Interviewer: How does an antibody grip a surface where aromatic rings lie among acidic side chains? That is the problem at this site on a HicB-like antitoxin domain-containing protein.

The target sequence is: MRTYLFTVVVEEDPFEDGRMAYHAYCPALKGASTWGYTKEEALKNIREVVEMTLESMKEHEEPIPQEPGVEIFTEPRVAVTV

The starting antibody Fv is: VH: QVQLQESGPGLVKPSETLSLTCTVSGFSVSDHRWHWVRQAPGKGLEWLGVINKSGLTYYNTPFTSRLTISVDTSKNQFSLKLSSVTAADTAVYYCARADPMFLDHWGQGTLVTVSS VL: EIVLTQSPDFQSVTPKEKVTITCRASQSVEKMLHWYQQKPDQSPKLLIKHASELASGIPSRFSGSGSGTDFTLTINSLEAEDAATYYCQQWFSNVSTFGQGTKLEIK

Predicted structure:
């Protein structure tokens, strides 16, 4: 098993009726994006989508992008073990 | 009032490219996510793809090599191109707007027949 | 890909009856499951959003419930104009899918 660290973006994506929703995506993984009705939900959901994406990539022996070693990060990140 | 209208040739020959345009009124095409959905005669709805606000596209897996969705902001339109068509691509094609994760506005649909 | 399976495929119904249609997702989509009504020769129309919220202008005899993988559309006291095909749709991630549809006809 190996733990991967990915930067994610969470942005406001409101409905037409004015209620707030949040779009979350992982720039390093094309195809990894989702929504949440709160920021917390969007972060939970993007972690699940990244996990599914990494499991698929591992199963198909695709190279998984890796970030450098230890860094100081100012943006939200998710840690996923597969 | 938001209105979506599909336009394009109703007949396309096999192996050629199916090309459709959706004209949007009531909203700026750059402010929303836009979908294409089709329905073969007597069959269910099949999601084809989306173009996001950023211009990034996602396509249903069987279509990734044949499908292109694009936006023309000067005309307030978005478009579908499906290459190398066969009779299996005969369907009613719908354009739709997302808000942001459900399809709240649909065009009337346009039938495209693929035949010699 | 997230597969949505509807049940039943077809149902012949009597006016005033309660009708229940189900949609099962192959993996959790939380509440990101929406229902559409399509009458013959018409475009689909949004019916239920977020599993359980009525879209604007939809009669209160329609309701939706569920979360995760199991979802239900209910029509309380069916009316003749409710004869249509009903589709569930998910857009949890980049790629959306529809269920195969459930056709309701009036006896």
């Amino acid at each position: 098993m190996r733990t991967y660290l990915f930067t994610v973006v969470v942005e406001e994506d409101p409905f037409e009726d004015g209620r707030m929703a949040y779009h979350a995506y992982c720039p390093a993984l094309k195809g990894a994006s989702t929504w949440g009705y709160t920021k917390e939900e969007a972060l939970k959901n993007i972690r699940e989508v990244v996990e599914m994406t990494l499991e698929s990539m591992k199963e198909h022996e695709e190279p998984i992008p890796q970030e450098p070693g230890v860094e100081i990060f100012t943006e939200p990140r998710v840690a996923v073990t597969v | 009032q938001v209105q979506l209208q599909e336009s394009g040739p109703g007949l396309v020959k096999p192996s050629e490219t199916l090309s459709l345009t959706c004209t949007v009124s009531g909203f700026s095409v750059s402010d929303h996510r836009w979908h294409w959905v089709r329905q073969a005669p007597g069959k269910g709805l099949e999601w084809l793809g989306v173009i996001n606000k950023s211009g990034l596209t996602y396509y249903n897996t069987p279509f990734t090599s044949r499908l292109t969705i694009s936006v023309d902001t000067s005309k307030n339109q978005f478009s579908l191109k499906l290459s190398s068509v066969t009779a299996a691509d005969t369907a009613v094609y719908y354009c739709a707007r997302a808000d942001p994760m459900f399809l709240d506005h649909w065009g009337q649909g346009t039938l495209v027949t693929v035949s010699s | 890909e997230i597969v949505l399976t509807q049940s039943p495929d077809f149902q012949s119904v009597t006016p005033k009856e309660k009708v229940t249609i189900t949609c099962r997702a192959s993996q959790s989509v939380e509440k990101m499951l929406h229902w559409y009504q399509q009458k013959p020769d018409q475009s689909p129309k949004l019916l239920i959003k977020h599993a359980s919220e009525l879209a604007s202008g939809i009669p209160s005899r329609f309701s939706g419930s569920g979360s995760g993988t199991d979802f239900t559309l209910t029509i309380n006291s069916l009316e003749a104009e409710d004869a249509a095909t009903y589709y569930c749709q998910q857009w949890f991630s980049n790629v959306s899918t529809f269920g195969q549809g459930t056709k309701l006809e009036i006896k």

Designer: It has to cover the rings while accommodating the charges. All structures and outcomes here are computed rather than measured, and real binding may differ. Numbering runs sequentially along each chain. Binder residues are marked heavy or light, and the rest are the target's.

Interviewer: What do heavy Asp99Val and light Glu53His do to affinity?

Designer: They lower predicted affinity sharply, so the starting design remains the parent, our best so far. In it, heavy Asp99 in CDR-H3 rests against Phe15 and hydrogen-bonds to the Glu16 backbone, while light Glu53 forms a salt bridge with Arg19. Both carboxylates disappear, and the variant cannot be placed reliably.

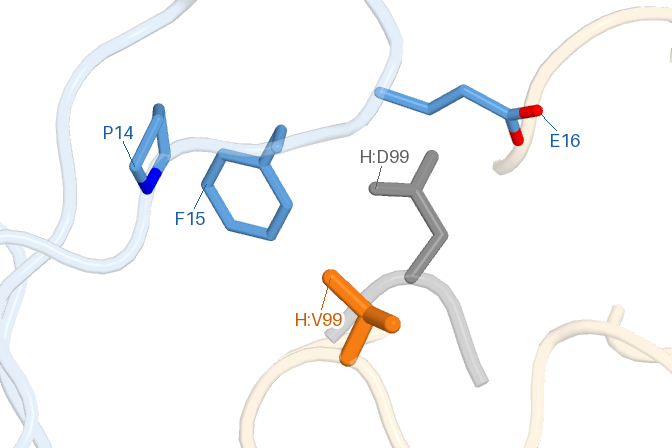
Heavy Asp99Val beside target Phe15 and Glu16, with the old side chain gray, the new one orange and target residues blue. Throughout, dashed lines are the polar contacts of just the one model drawn; a bond that most other predictions lack is treated as absent in the text.

Interviewer: Do heavy Arg33Ile and heavy Phe102Ile compromise binding relative to the parent?

Designer: Yes, they are predicted to. Heavy Arg33 in CDR-H1 pairs with Asp13 and touches Trp35, and heavy Phe102 meets Phe15. The variant's position is uncertain, but isoleucine supplies neither the charge nor the ring.

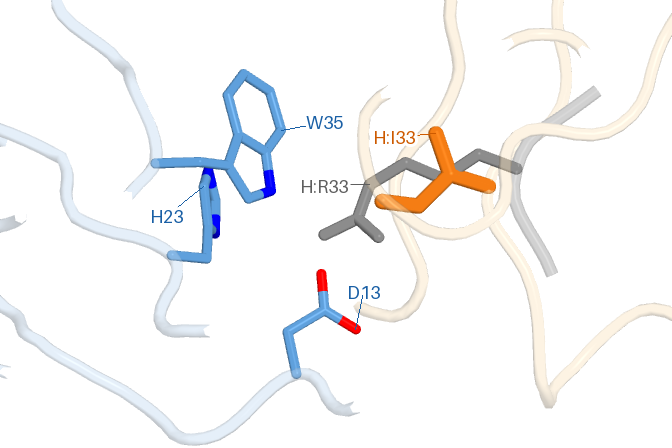
Heavy Arg33Ile near target Asp13, His23 and Trp35.

Interviewer: What are heavy Asp99Ala and light Phe92Leu likely to do to binding?

Designer: They are expected to diminish it greatly. Light Phe92 in CDR-L3 lies against the helix at Asn45 and Val49, its backbone bonding to Thr34. Leucine may cover that helix less well, and alanine cannot make aspartate's hydrogen bond, though no dependable structure shows this.

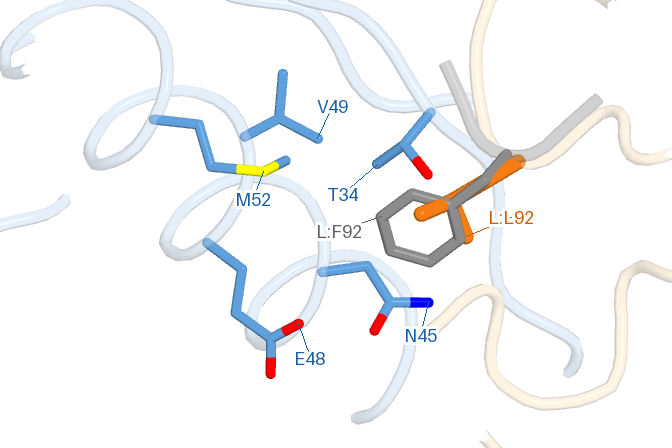
Light Phe92Leu overlaid on the parent's pose, near target Thr34, Asn45 and Val49.

Interviewer: Is the variant with light Glu30His and light Trp91Tyr predicted to bind weaker than the parent, or stronger?

Designer: Stronger, by the prediction, and it becomes the parent. Light Glu30 in CDR-L1 pairs with Lys44 but sits near the acidic Glu41 and Glu48. Histidine instead hydrogen-bonds to Glu48, plausibly relieving repulsion. Light Tyr91 keeps the contact with Trp35, and light Gln27 now reaches Met52. Either substitution could contribute.

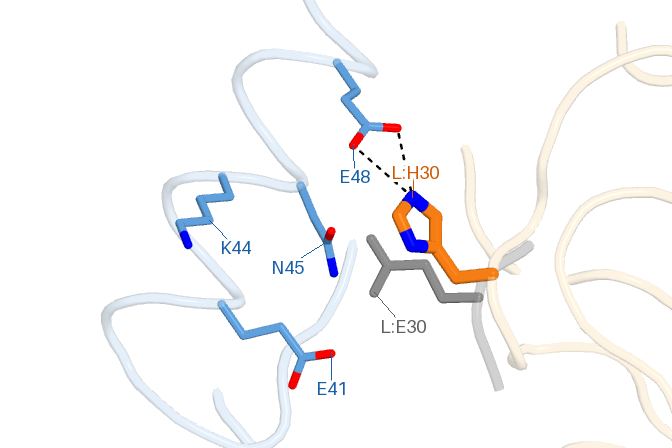
Light Glu30His among target Glu41, Lys44, Asn45 and Glu48.

Interviewer: What do heavy Asp99Leu and light Tyr91Val do to affinity?

Designer: The modelled affinity falls steeply. Leucine still touches Glu16 but loses the hydrogen bond and the Phe15 contact. Light Val91 makes a backbone hydrogen bond to Trp35, but the ring's packing there is gone.

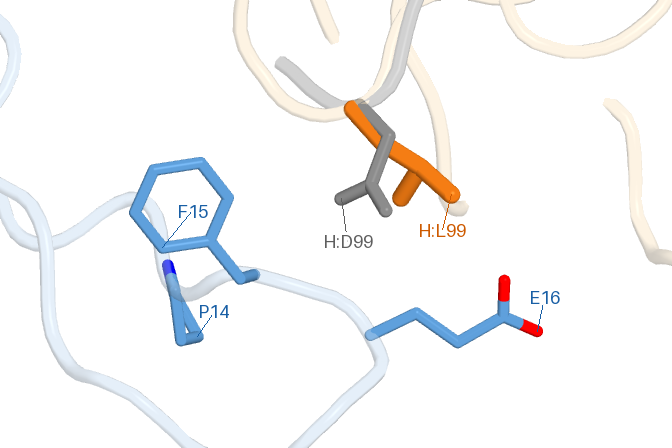
Heavy Asp99Leu beside target Pro14, Phe15 and Glu16.

Interviewer: Do heavy Met101Asn and light Met32Ala compromise binding?

Designer: Yes, severely, in the prediction. Both methionines lean on Trp35, and the heavy one also on Phe15. No trustworthy pose emerges, but polar or tiny replacements presumably leave those rings poorly covered.

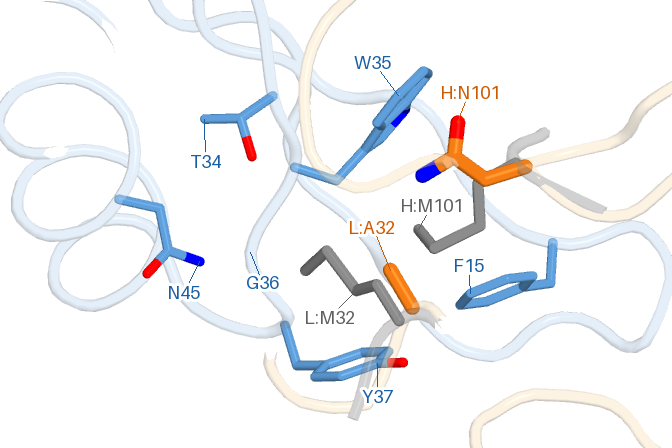
Heavy Met101Asn and light Met32Ala overlaid on the parent's pose, near target Phe15, Trp35 and Tyr37.

Interviewer: What are heavy Tyr58Gln, light Lys49Glu and light Ser93Lys likely to do?

Designer: They are predicted to weaken binding a great deal. Heavy Tyr58 in CDR-H2 covers Gly31, and light Ser93 grazes Ser33 and Val49. Light Lys49, in the framework, sits near Arg19, so reversing its charge looks helpful on paper. With the variant's placement uncertain, the cause stays unresolved.

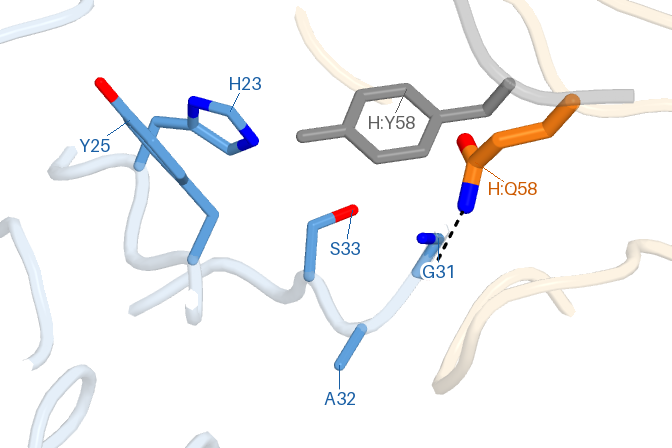
Heavy Tyr58Gln near target Tyr25, Gly31 and Ser33.

Interviewer: Would the variant with heavy Tyr58Ile and light Met32Thr be expected to bind weaker or stronger?

Designer: Much weaker, as modelled. Isoleucine still meets Gly31, whereas threonine loses methionine's hold on Trp35. That points toward the light substitution without isolating it.

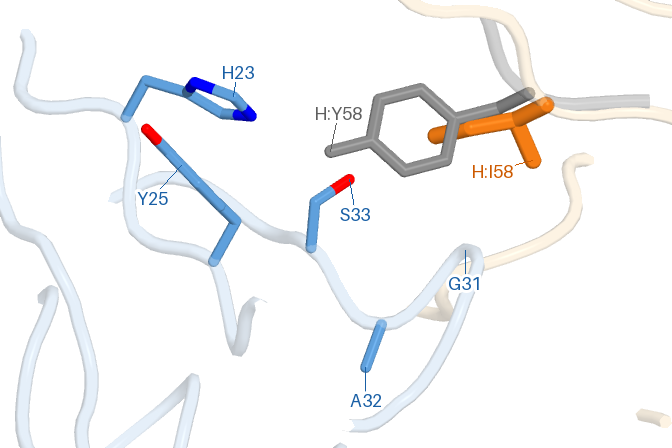
Heavy Tyr58Ile near target Gly31 and Ser33.

Interviewer: What do heavy Asn52Ser and light Ser93Asn do to affinity?

Designer: They lower the computed affinity. Heavy position 52 loses a faint contact with His23, light position 93 still only brushes the target, and light Asn94 gains packing against Ser33. These small shifts don't explain the decline.

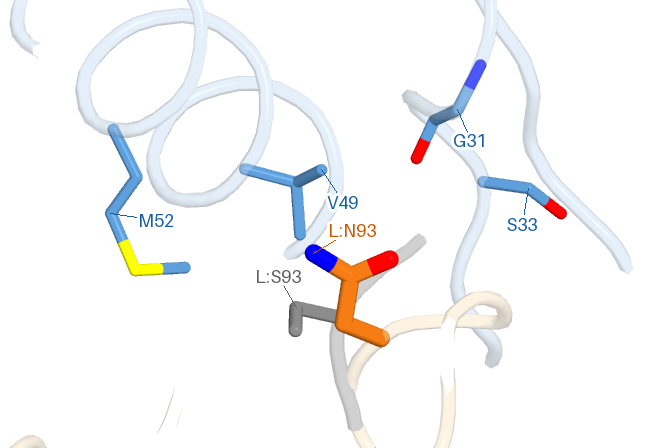
Light Ser93Asn near target Gly31, Ser33 and Val49.

Interviewer: Do light Glu53Arg, light Phe92Gln and light Ser93Thr compromise binding?

Designer: Yes, a large loss is expected. The new geometry is unreliable, but arginine puts a positive charge where glutamate paired with Arg19, and glutamine removes the ring lying on the helix. Threonine is a milder change at a glancing contact.

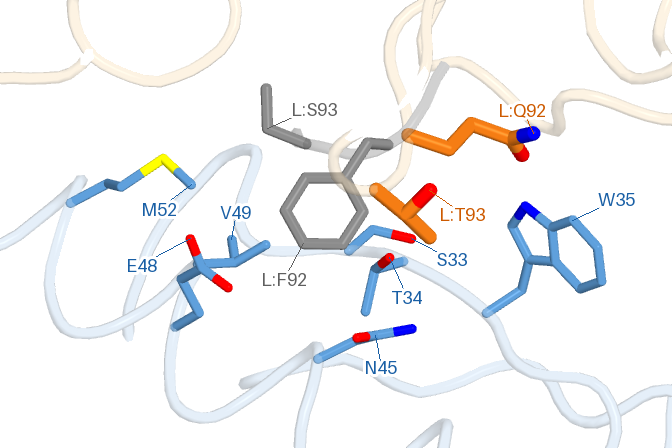
Light Phe92Gln and light Ser93Thr near target Ser33, Asn45 and Val49.

Interviewer: What are heavy Tyr58Trp and heavy Met101Asn likely to do?

Designer: They diminish predicted binding. Asparagine gives up Phe15 and Trp35, and light His50 loses Tyr37. Tryptophan meets Glu48 instead of Gly31, suggesting that the antibody sits differently.

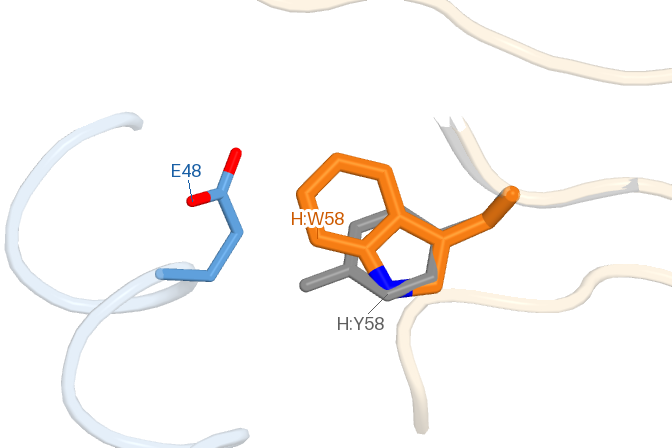
Heavy Tyr58Trp beside target Glu48, with the parent overlaid on the new pose.

Interviewer: Would heavy Ser54Asn, light Ser93Thr and light Asn94Leu make modelled binding weaker or stronger?

Designer: Stronger, by the prediction, and all three carry forward. Light Asn94 only skims Gly31 and Ser33, while leucine packs against Ser33 and makes a backbone-to-backbone hydrogen bond with it. It may help seat CDR-L3 along that strand. Light Thr93 remains peripheral and heavy Asn54 has no stable contact, though neither can be discounted.

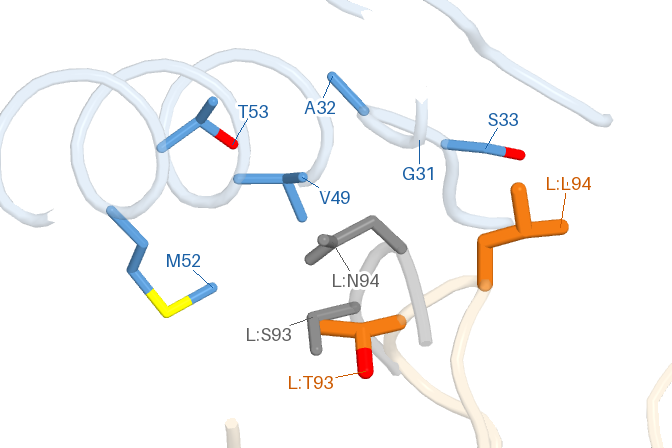
Light Asn94Leu and light Ser93Thr near target Ser33, Val49 and Met52.

Interviewer: What do heavy Phe27Tyr and heavy Arg33Tyr do to affinity?

Designer: They raise predicted affinity, giving a new parent. Heavy Tyr33 trades the Asp13 salt bridge for hydrogen bonds to Asp13 and His23, and packs against Trp35. A ring with a hydroxyl seems to suit this mixed patch. Heavy Leu56 also gains Tyr25, and heavy Tyr58 bonds to Ser33. Heavy position 27 just grazes Glu16 either way.

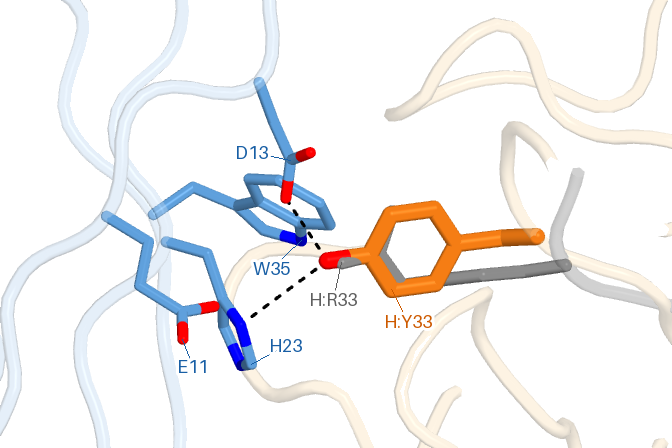
Heavy Arg33Tyr among target Asp13, His23 and Trp35.

Interviewer: Do heavy Lys53His, heavy Asp99Met and heavy Pro100Phe compromise binding?

Designer: Yes, greatly, as modelled. Histidine loses lysine's salt bridge to Asp13, and methionine loses the bond to the Glu16 backbone. Proline nestles among Asp13, Phe15, Ala21 and Trp35, whereas the bulkier phenylalanine meets Phe15, Arg19 and Tyr37. Heavy Met101 loses Phe15 and Tyr37, perhaps displaced by that ring.

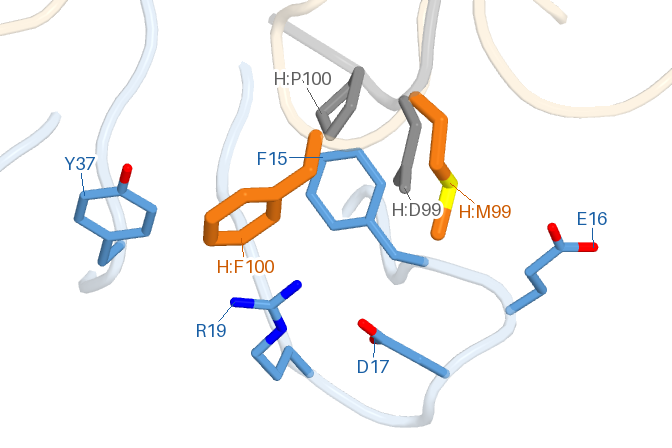
Heavy Pro100Phe and heavy Asp99Met near target Phe15, Glu16 and Tyr37, with the parent overlaid on the new pose.

Interviewer: What are light His30Asn and light Lys49Arg likely to do?

Designer: Nothing meaningful is expected, so the parent stays. Histidine's hydrogen bond, to Asn45 in this parent, gives way to one from asparagine to Glu41. Arginine gains a salt bridge with Asp17 but remains near Arg19, and heavy Pro100 loses some packing. The changes may cancel.

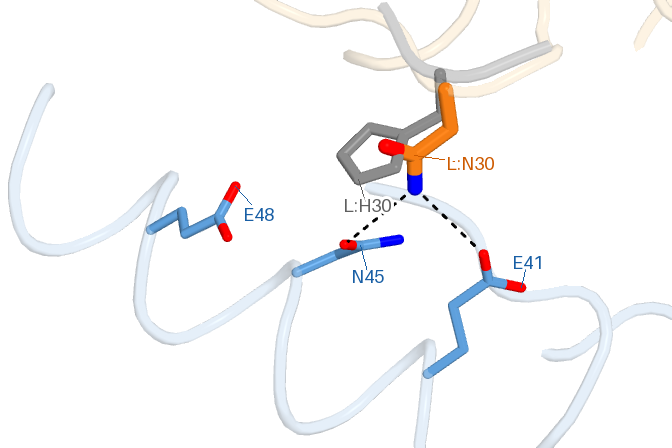
Light His30Asn near target Glu41, Asn45 and Glu48.

Interviewer: Is the variant with heavy Asn54Asp and light Phe92Tyr expected to bind weaker or stronger?

Designer: Probably neither; predicted binding is roughly equal, and the parent is kept. Tyrosine preserves phenylalanine's contacts and adds a hydrogen bond to Glu48. Aspartate turns a faint contact with Glu11 into a meeting of like charges, possibly offsetting that.

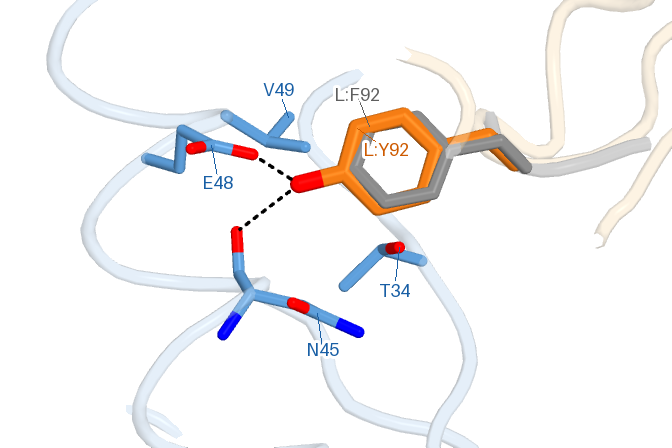
Light Phe92Tyr near target Asn45, Glu48 and Val49.

Interviewer: What do heavy Tyr33Leu and light Thr93Trp do to affinity?

Designer: They are expected to lower it sharply. Leucine cannot make tyrosine's hydrogen bonds to Asp13 and His23, and tryptophan may crowd Ser33 and Val49, which threonine only brushes. There is no reliable pose to confirm either idea.

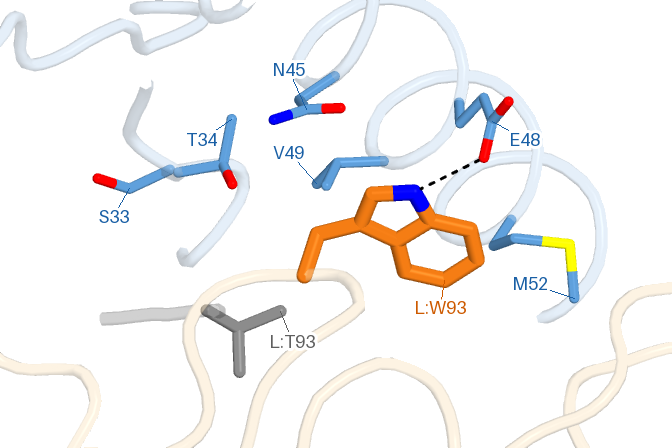
Light Thr93Trp near target Ser33, Val49 and Met52.

Interviewer: Do heavy Tyr33Arg, heavy Tyr58Trp and light Leu94Tyr compromise binding?

Designer: Yes, predicted binding weakens. Arginine regains the Asp13 salt bridge, but heavy Lys53 loses its own. Tryptophan exchanges the Ser33 hydrogen bond for one to the Lys30 backbone. Light Tyr94 keeps the backbone bond to Ser33 but lacks the packing on His23, Thr34 and Trp35 that leucine has in this parent.

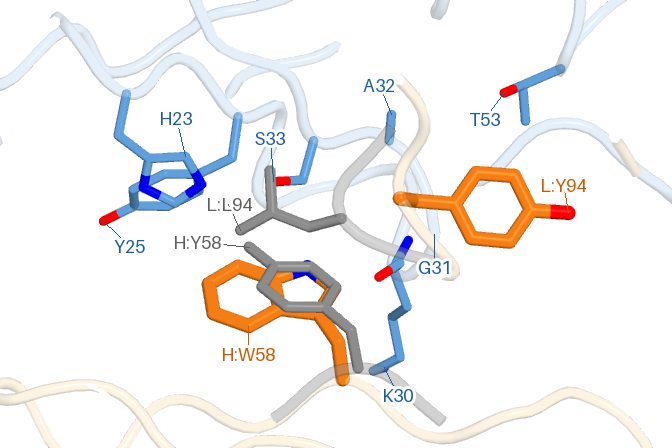
Heavy Tyr58Trp and light Leu94Tyr near target His23, Lys30 and Ser33.

Interviewer: Which design comes out best overall?

Designer: The current parent, predicted to bind far better than the start. It carries heavy Phe27Tyr, Arg33Tyr and Ser54Asn, with light Glu30His, Trp91Tyr, Ser93Thr and Asn94Leu.

Its sequence is: VH: QVQLQESGPGLVKPSETLSLTCTVSGYSVSDHYWHWVRQAPGKGLEWLGVINKNGLTYYNTPFTSRLTISVDTSKNQFSLKLSSVTAADTAVYYCARADPMFLDHWGQGTLVTVSS VL: EIVLTQSPDFQSVTPKEKVTITCRASQSVHKMLHWYQQKPDQSPKLLIKHASELASGIPSRFSGSGSGTDFTLTINSLEAEDAATYYCQQYFTLVSTFGQGTKLEIK

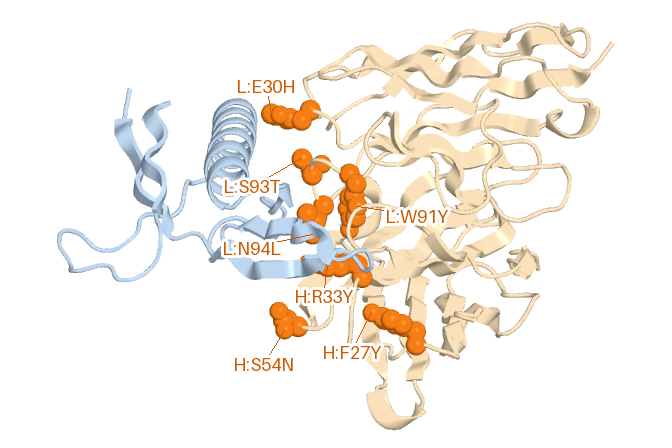
The final complex, with the target pale blue, the binder pale orange and side chains that differ from the start as orange spheres.

Interviewer: So what does this target want from a binder?

Designer: The substitutions come in groups, so each preference is an inference. The predictions favor nonpolar cover for Phe15, Trp35 and Tyr37, supplied by heavy Pro100, Met101 and Phe102 and light Met32 and Tyr91, with light His50 bonding to Tyr37. They favor a hydrogen-bonding ring at heavy 33, leucine at light 94 along the Ser33 strand, and phenylalanine or tyrosine at light 92 against the helix.

Around that core, they favor matched polar partners: heavy Lys53 for Asp13, heavy Arg97 for Glu16, light Glu53 for Arg19, and histidine or asparagine at light 30 beside the acidic helix. Heavy Asp99 appears worth keeping for its bond to the Glu16 backbone despite the nearby like charge, since every variant making it nonpolar fares far worse.

They disfavor shrinking the methionines or making them polar, putting aliphatic side chains at heavy 33, and replacing heavy Tyr58 or light Glu53.